# Design review: nanobody variants against MntR

The target was the bacterial transcriptional regulator MntR.

Target sequence: MSSSLEDYIEAVYSIYIKDNKVKAVDVARRLNVSRASVTEALQKLEQIGLINYGHYGTISVTDDGVKKAKEVIKKHETLSDFFENILGIEHELAEETACKIEHVIDNRILKKLEQHIKNYRLK

Starting nanobody, numbered sequentially along the chain: EVQLVESGGGVVQPGGSLRLSCAASGFTLDFLIMYWYRQAAGIERELIASIGVSNYINYVKSVKGRFTISRDNSENTMYLQMNSLRAEDTGLYYCATGVYGEGYYATPEHWGQGTLVTVSS

Modelled complex:
């Protein structure tokens, strides 16, 4: 799944758990993108089975969509935690860098990173 | 209808402890970022602690080592254990929820009403 689609499924899910409904305008505002870009991304997310996007503009997140959104959020937190709390990088730079890397990091690398953090804290 | 309700505030002497609770109703705390803010009289609210979806916890310097944030998703509740309280910790304590924003800092979008903590000699 592309990096931008990961941002979109995360945004859609986050809005859903906050508001119990998702509007394209809220996704556009959250991601600072055009309504047209949102519509295109929502159609792609539906095609790959992460959301249901009805003819009447209703948006719901599938179980696969929830799973993917949670995975993206966990990648972000693992990276932010490592940069800030293990490496001592200041908060804003750690968060900014995590956002840039979370979409490209291989899960096998992330798993090794998670283990490193755990071992560091046990010492 | 979503609600966040803080409890556990009170009057305590310097060096004492309090445990604050933040209970959610109308929604689940799973997969939300949770925050504690405090507001002293005449000052803007300040973030003091946050807890992410997983084990990503942050504190501001003034409370690090003294306060412990935690969450219990099965009870739909977040906690703040406050130890070694100081007069400077007096204020109204708010819980809040948020989600990650674009590129940078998550900001709270739902707020509780607050619980008062008074540390007096």
């Amino acid at each position: 799944m592309s990096s931008s689609l990961e941002d979109y499924i995360e945004a859609v899910y986050s809005i859903y758990i906050k508001d119990n409904k998702v509007k394209a305008v809220d996704v556009a505002r959250r991601l600072n993108v055009s309504r047209a870009s949102v519509t295109e991304a929502l159609q792609k997310l539906e095609q790959i089975g992460l959301i249901n996007y009805g003819h009447y503009g209703t948006i719901s997140v599938t179980d696969d969509g929830v799973k993917k959104a949670k995975e993206v959020i966990k990648k972000h937190e693992t990276l932010s935690d490592f940069f800030e709390n293990i490496l001592g990088i200041e908060h804003e730079l750690a968060e900014e860098t995590a956002c840039k890397i979370e979409h490209v990091i291989d899960n096998r690398i992330l798993k090794k990173l998670e283990q490193h953090i755990k071992n560091y804290r046990l010492k | 209808e979503v609600q966040l309700v803080e409890s556990g505030g009170g009057v305590v002497q310097p060096g004492g402890s309090l445990r604050l609770s933040c209970a959610a109703s109308g929604f689940t705390l799973d997969f939300l970022i949770m925050y504690w803010y405090r507001q002293a009289a005449g000052i803007e609210r300040e973030l003091i602690a946050s807890i992410g979806v997983s084990n990503y916890i942050n504190y501001v310097k003034s409370v690090k080592g003294r306060f412990t944030i935690s969450r219990d998703n099965s009870e739909n509740t977040m906690y703040l254990q406050m130890n070694s309280l100081r007069a400077e910790d007096t204020g109204l304590y708010y819980c809040a929820t948020g989600v990650y924003g674009e590129g940078y800092y998550a900001t709270p979008e739902h707020w509780g009403q607050g619980t008062l903590v008074t540390v007096s000699s």

All structures and binding effects described here were computed, and only experiments could confirm them.

## 1. Positions 32, 101 and 105

The first trial changed the binder's L to F at position 32, G to V at position 101 and Y to F at position 105, and it ranked far lower than the start. L32 in CDR1 had rested against target I17. In CDR3, G101 had grazed target R30 and Y105 had leaned on target H91. The variant could not be placed reliably, and no single substitution could be blamed. The start remained the current lead.

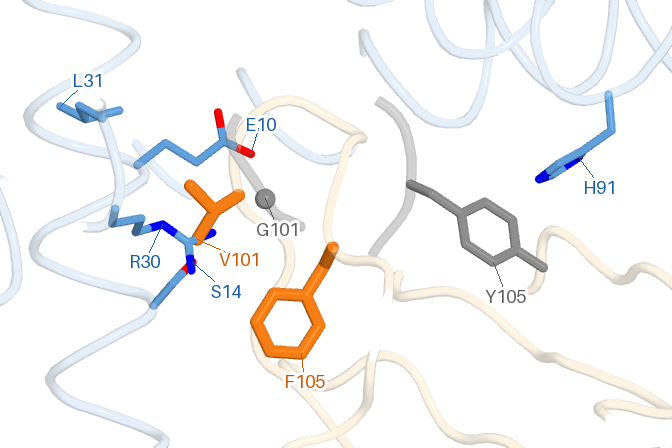
Y to F at position 105 and G to V at position 101 are overlaid on the earlier pose, with old side chains gray, new ones orange, and target E10, S14, R30, L31 and H91 blue. Here and below, any dashes link polar atoms that lie close in one sampled model; the description keeps to bonds found in a majority of the models.

## 2. Position 53

Changing V to R at position 53 gave a much lower rank. This CDR2 valine had touched target I73 while its backbone hydrogen-bonded to target E77. Arginine might have paired with that glutamate, but no dependable pose emerged. A long, charged side chain probably fitted poorly where a compact one had met isoleucine.

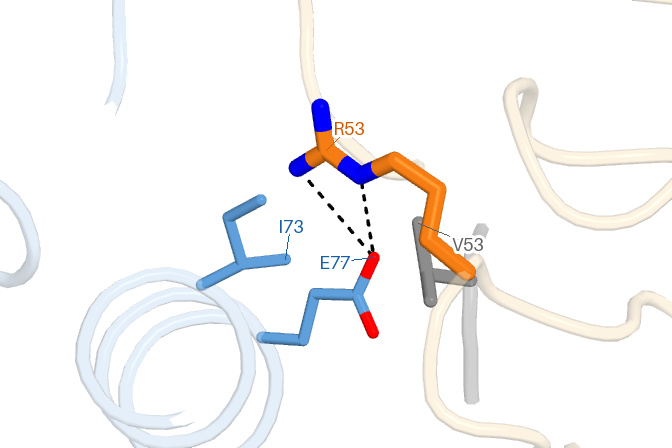
V to R at position 53 is shown with target I73 and E77.

## 3. Position 104

With Y to R at position 104, the design ranked lower than the current lead. This CDR3 tyrosine had made only faint contact with target E95 and C99, and the variant's placement was uncertain. Such slight contacts did not explain the loss.

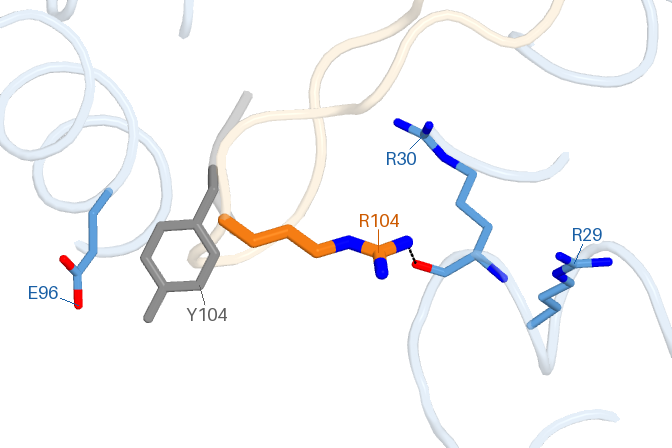
Y to R at position 104 is shown with target R29, R30 and E96.

## 4. Position 58

The substitution of N to R at position 58 ranked higher and became the current lead. The CDR2 asparagine had only brushed target E84 and N85. Arginine lay against target E84 and H91, forming a salt bridge with the glutamate and a hydrogen bond with the histidine, so its reach and charge plausibly supplied the gain. Binder Y56 also acquired a hydrogen bond to target H91, while binder V53 and Y105 lost their packing against target I73 and H91, respectively.

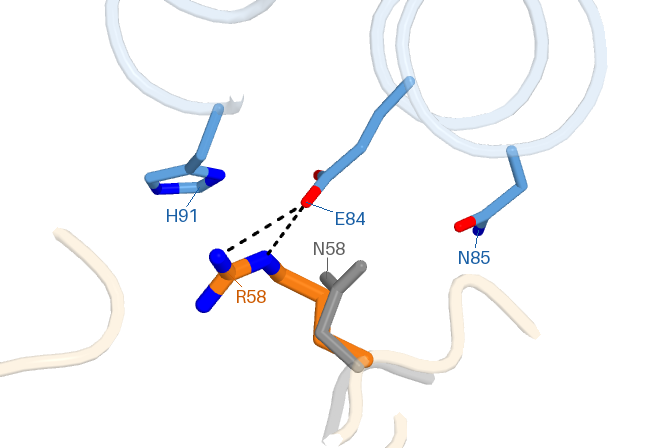
N to R at position 58 is shown with target E84, N85 and H91.

## 5. Position 56

A variant carrying Y to Q at position 56 ranked far below the current lead. The tyrosine had lain across target E77, S80 and D81 and hydrogen-bonded to target E84 and H91. Glutamine can also form hydrogen bonds, yet it left the binder without a convincing pose. This suggested that the ring's breadth and rigid reach mattered as well as the polar tip.

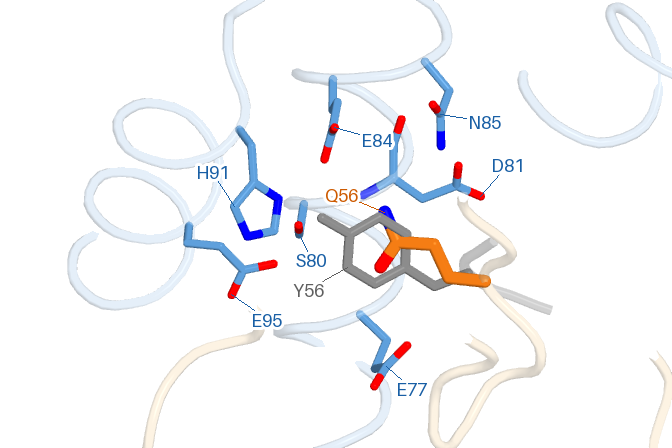
Y to Q at position 56 appears among target E77, S80, D81, E84 and H91.

## 6. Positions 58, 102 and 109

Together, R to N at position 58, E to S at position 102 and E to D at position 109 ranked lower. Binder N58 gave up the bonds to target E84 and H91. Binder S102 traded salt bridges with target K18 and R30 for a hydrogen bond to the backbone of target L31, although binder D109 now paired with both basic residues. Binder Y100 lost its backbone bond to target R30. Trial 4 made the return to asparagine a likely contributor, but the other substitutions were not isolated.

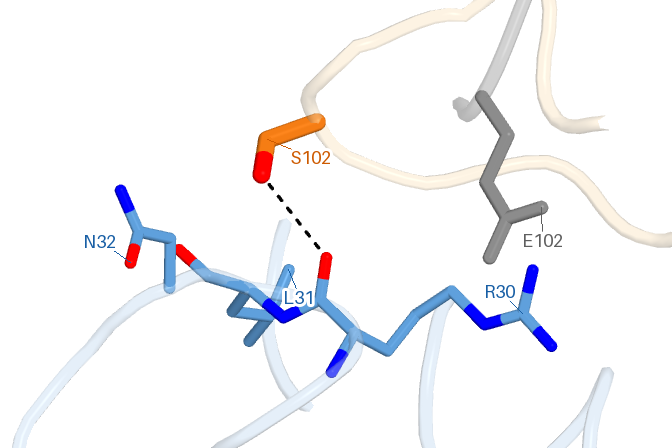
E to S at position 102 is shown with target R30, L31 and N32, the old binder overlaid on the new pose.

## 7. Positions 52, 99 and 100

This trial combined G to K at position 52, V to T at position 99 and Y to M at position 100, and the rank fell steeply. Binder G52 had skimmed target E77, and V99 had nestled against target S14, I17 and K18. Binder Y100 had covered target I73, H76 and E77, with a backbone bond to target R30. No trustworthy pose remained. Added bulk at 52, added polarity at 99 or the missing ring at 100 could each have been responsible.

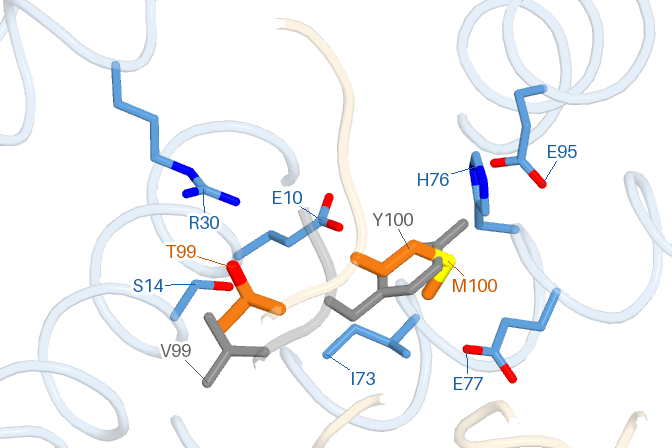
Y to M at position 100 and V to T at position 99 are shown with target S14, R30, I73, H76 and E77.

## 8. Positions 55, 56 and 109

The set of N to D at position 55, Y to R at position 56 and E to D at position 109 ranked far lower. Binder N55 had sat at the fringe of target E77, D81 and R121, and binder E109 had rested on target K18. The variant had no reliable pose. Losing the Y56 ring along target E77, S80 and D81 was a plausible cause, given trial 5, though an aspartate near those acids may also have been repelled.

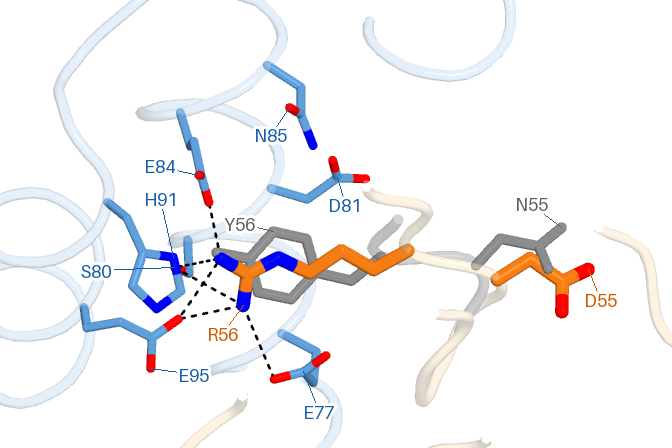
Y to R at position 56 and N to D at position 55 appear beside target E77, S80, D81, E84 and H91.

## 9. Positions 32, 58 and 102

Combining L to R at position 32, R to S at position 58 and E to T at position 102 raised the rank, and this variant became the current lead. Binder R32 replaced leucine's packing against target I17 with a hydrogen bond to that residue's backbone. Binder S58 hydrogen-bonded to target E84 and H91 without a salt bridge, and Y56 gained packing against target E84, perhaps because serine left more room. Binder T102 exchanged salt bridges to target K18 and R30 for contact with target D7 and L31. The gain could be credited only to the set.

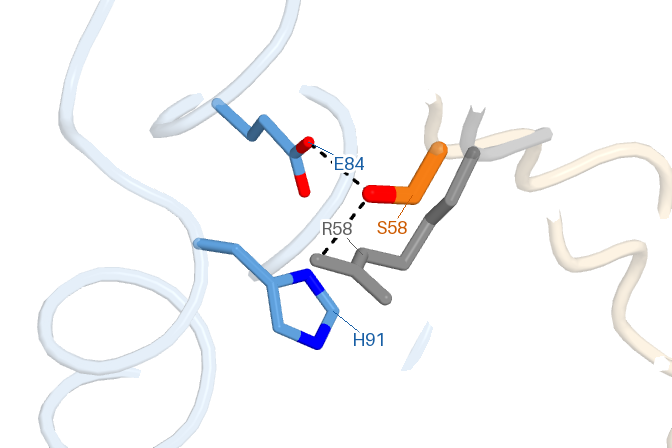
R to S at position 58 is shown with target E84 and H91.

## 10. Position 59

After Y to F at position 59, the rank was essentially unchanged, and the current lead kept its tyrosine. Either ring only grazed target E84, suggesting that the hydroxyl added little. Elsewhere, binder V53 shifted its packing from target E77 to I73, and binder F31 lost its packing against target K74.

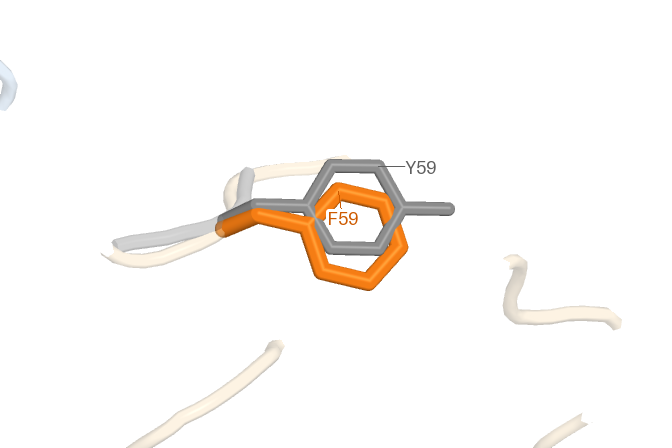
Y to F at position 59 is shown with no target residue close enough to draw.

## 11. Positions 56, 58 and 105

With Y to R at position 56, S to A at position 58 and Y to K at position 105, the design ranked much lower. Binder Y56 had spanned target E77, S80, D81, E84 and E95, S58 had bonded to target E84 and H91, and Y105 had touched target E95. The variant could not be positioned with confidence. Although the causes were inseparable, added positive charge apparently did not make up for the lost rings and hydroxyls, even on this acidic surface.

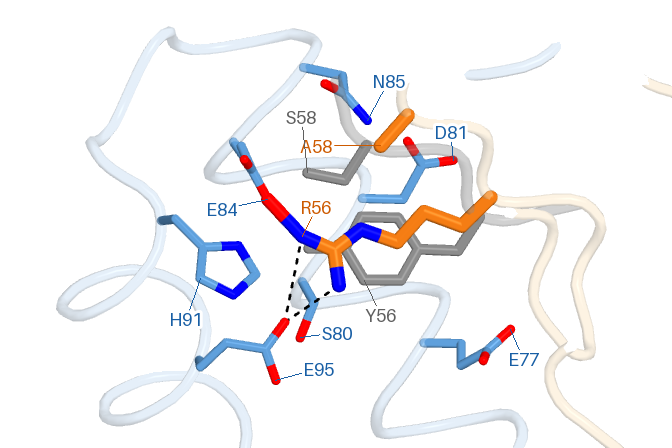
Y to R at position 56 and S to A at position 58 are shown with target E77, D81, E84, H91 and E95.

## 12. Positions 32, 58 and 104

The substitutions R to F at position 32, S to N at position 58 and Y to F at position 104 put the design far below the current lead. Binder R32 had bonded to the backbone of target I17, S58 had bonded to target E84 and H91, and Y104 had lain against target E96. The new pose was too uncertain to interpret. Phenylalanine cannot donate a side-chain hydrogen bond as arginine can, but that was only one possible cause.

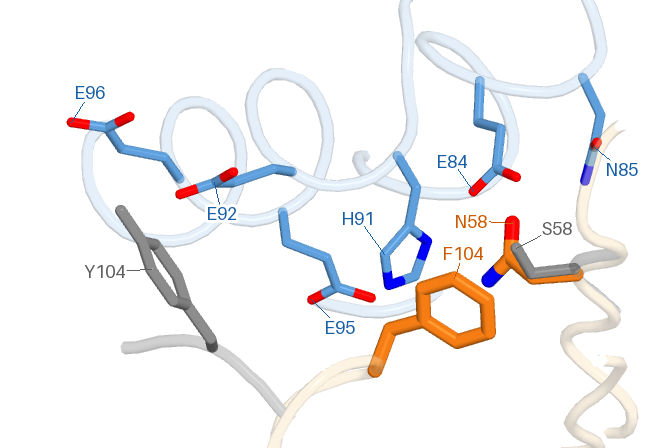
Y to F at position 104 and S to N at position 58 are overlaid on the earlier pose beside target E84, H91, E95 and E96.

## 13. Positions 31, 32 and 101

A design with F to L at position 31, R to G at position 32 and G to A at position 101 ranked far lower. Binder F31 had contacted target Y13, K70, I73 and K74, and R32 had bonded to target I17, but neither replacement held a steady contact. Binder A101 only brushed target R30, and Y100 lost its backbone bond to that arginine. The smaller side chains probably loosened CDR1, though the added methyl in CDR3 may have contributed.

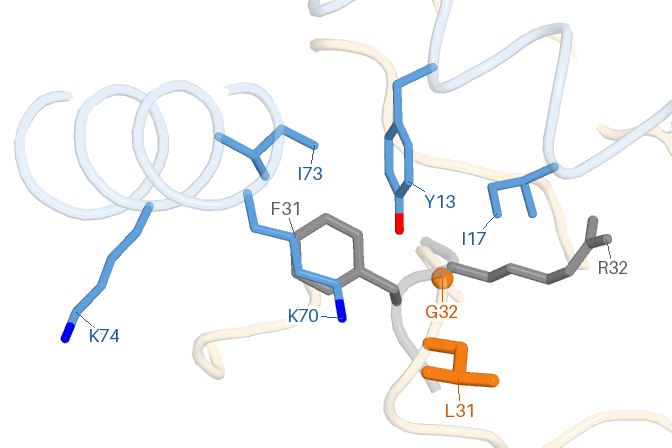
F to L at position 31 and R to G at position 32 appear with target Y13, I17, K70, I73 and K74.

## 14. Position 102

On its own, T to E at position 102 ranked higher and was carried forward. The threonine had rested against target D7 and L31, whereas the restored glutamate scarcely reached target R30, so the local contacts did not explain the gain. It may have arisen in CDR1, where binder D30 formed a salt bridge with target K70 and F31 gained packing against target S14 and I17. Other contacts lapsed, including binder Y100's backbone bond to target S14.

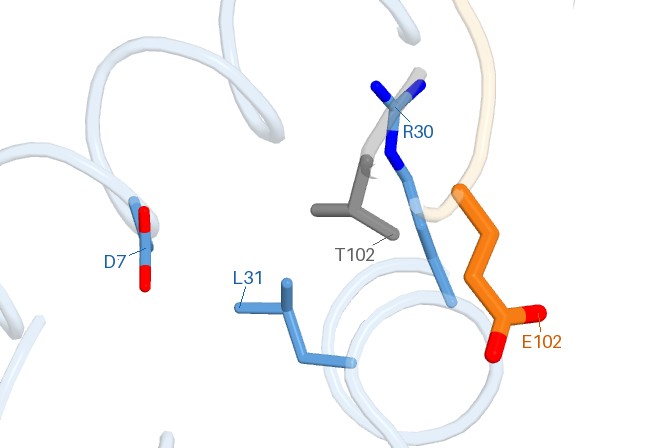
T to E at position 102 is shown with target D7, R30 and L31.

## 15. Position 32

Substituting R to Y at position 32 lowered the rank. Arginine had both lain along target I17 and hydrogen-bonded to its backbone, while tyrosine made only glancing contact with target I17 and K18. Binder D30 lost its salt bridge to target K70, and F31 lost its packing against target S14 and A69. A flexible hydrogen-bond donor seemed to seat this loop better than a rigid ring did.

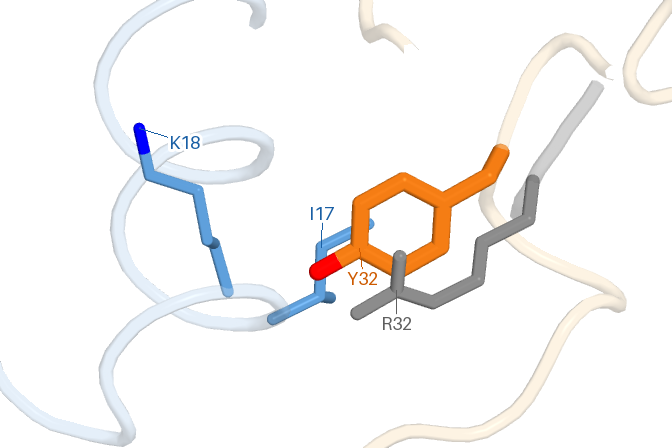
R to Y at position 32 is shown with target I17 and K18.

## 16. Position 31

The change of F to K at position 31 ranked far lower than the current lead. The phenylalanine had bridged target Y13, S14 and I17 on one helical stretch and A69, K70 and I73 on another. Lysine yielded no credible pose, probably because a narrow, charged side chain could not replace a broad ring on this largely nonpolar patch.

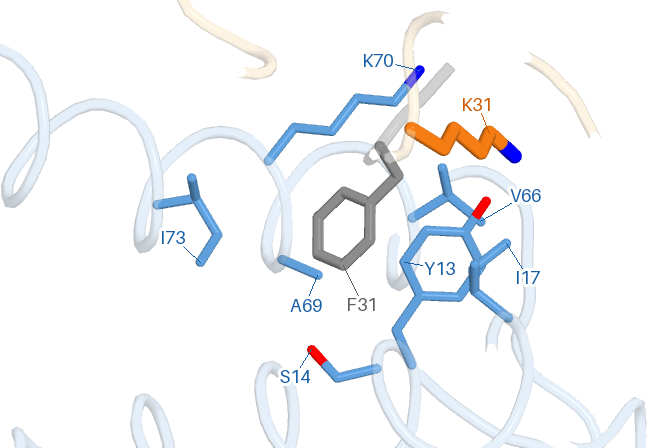
F to K at position 31 is overlaid on the earlier pose among target Y13, S14, I17, A69, K70 and I73.

## 17. Position 101

With G to Q at position 101, the rank dropped sharply. The glycine backbone had hydrogen-bonded to target R30. Glutamine pressed against that arginine instead, and the pose shifted. Binder E102 ended up near the like charges of target D7, E10 and the target's own E102, while binder R32 lost its hold on target I17. The added side chain appeared to displace the binder, with costs extending to CDR1.

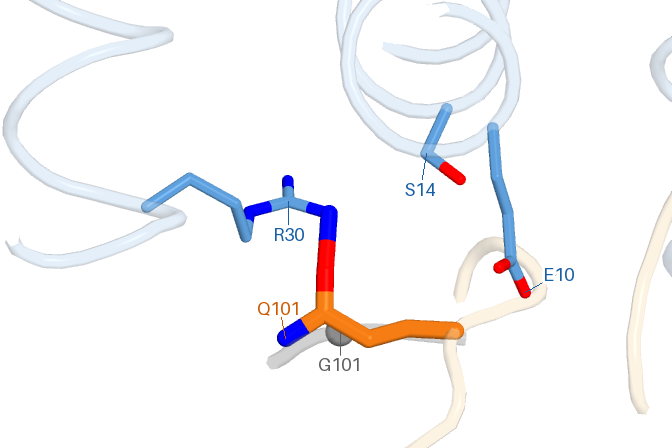
G to Q at position 101 is shown with target E10, S14 and R30.

## 18. Position 54

Introducing S to D at position 54 left the design ranked far below the current lead. The serine had touched target K74 and hydrogen-bonded to target E77 through both backbone and side chain. The variant had no dependable placement. Aspartate probably removed a useful donor and set a negative charge against the glutamate.

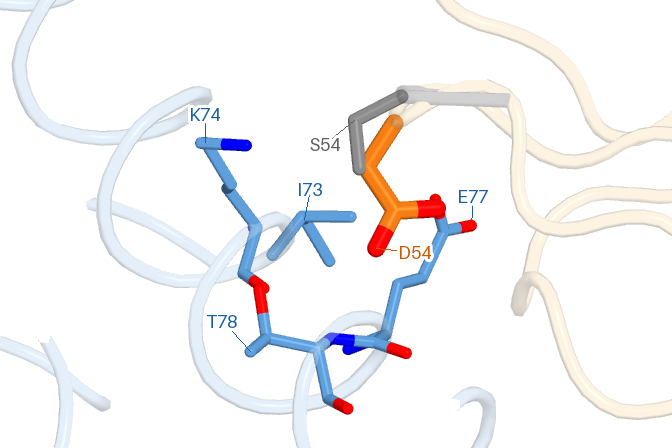
S to D at position 54 is overlaid on the earlier pose beside target I73, K74, E77 and T78.

## The overall best design

The design from trial 14 was the best of the series. It ranked far higher than the start, and its interface was predicted with confidence. Its net substitutions were L to R at position 32 and N to S at position 58.

Final sequence: EVQLVESGGGVVQPGGSLRLSCAASGFTLDFRIMYWYRQAAGIERELIASIGVSNYISYVKSVKGRFTISRDNSENTMYLQMNSLRAEDTGLYYCATGVYGEGYYATPEHWGQGTLVTVSS

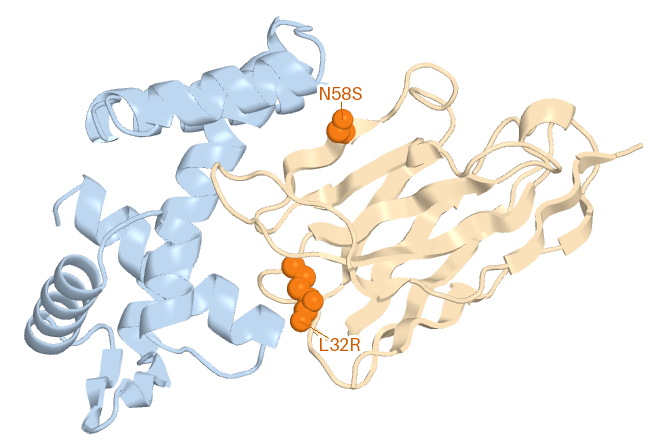
The whole final complex is shown with the target pale blue, the binder pale orange and the side chains that differ from the start as orange spheres.

## What the predictions favored against MntR

In CDR1, the predictions favored an aromatic ring at binder position 31, lying between target Y13 and I17 on one side and K70 and I73 on the other. They preferred arginine to tyrosine at position 32, where it reached the backbone of target I17. Binder D30 added a salt bridge to target K70 but was never varied.

In CDR2, the modelled interface relied on neutral side chains, even though the target surface was acidic. The favored residues were a compact valine at 53 against target I73, a small hydrogen-bond donor at 54 for target E77, and tyrosine at 56, bonding to target E84, H91 and E95. Position 58 was best served by a side chain that bonded to target E84 and H91, as arginine and serine both did.

In CDR3, the predictions favored glycine at 101 beside target R30, glutamate over threonine at 102, and tyrosine over arginine at 104. In the final model, binder Y100 and Y104 both lay against target I73 and H76, and V99 met target I17 and K18, although positions 99 and 100 were never tested alone.

The clearest things to avoid were a positive charge in place of the nonpolar residues at 31 or 53, an acid at 54, loss of the ring at 56 and added bulk at 101. Each sharply reduced predicted binding as a single substitution.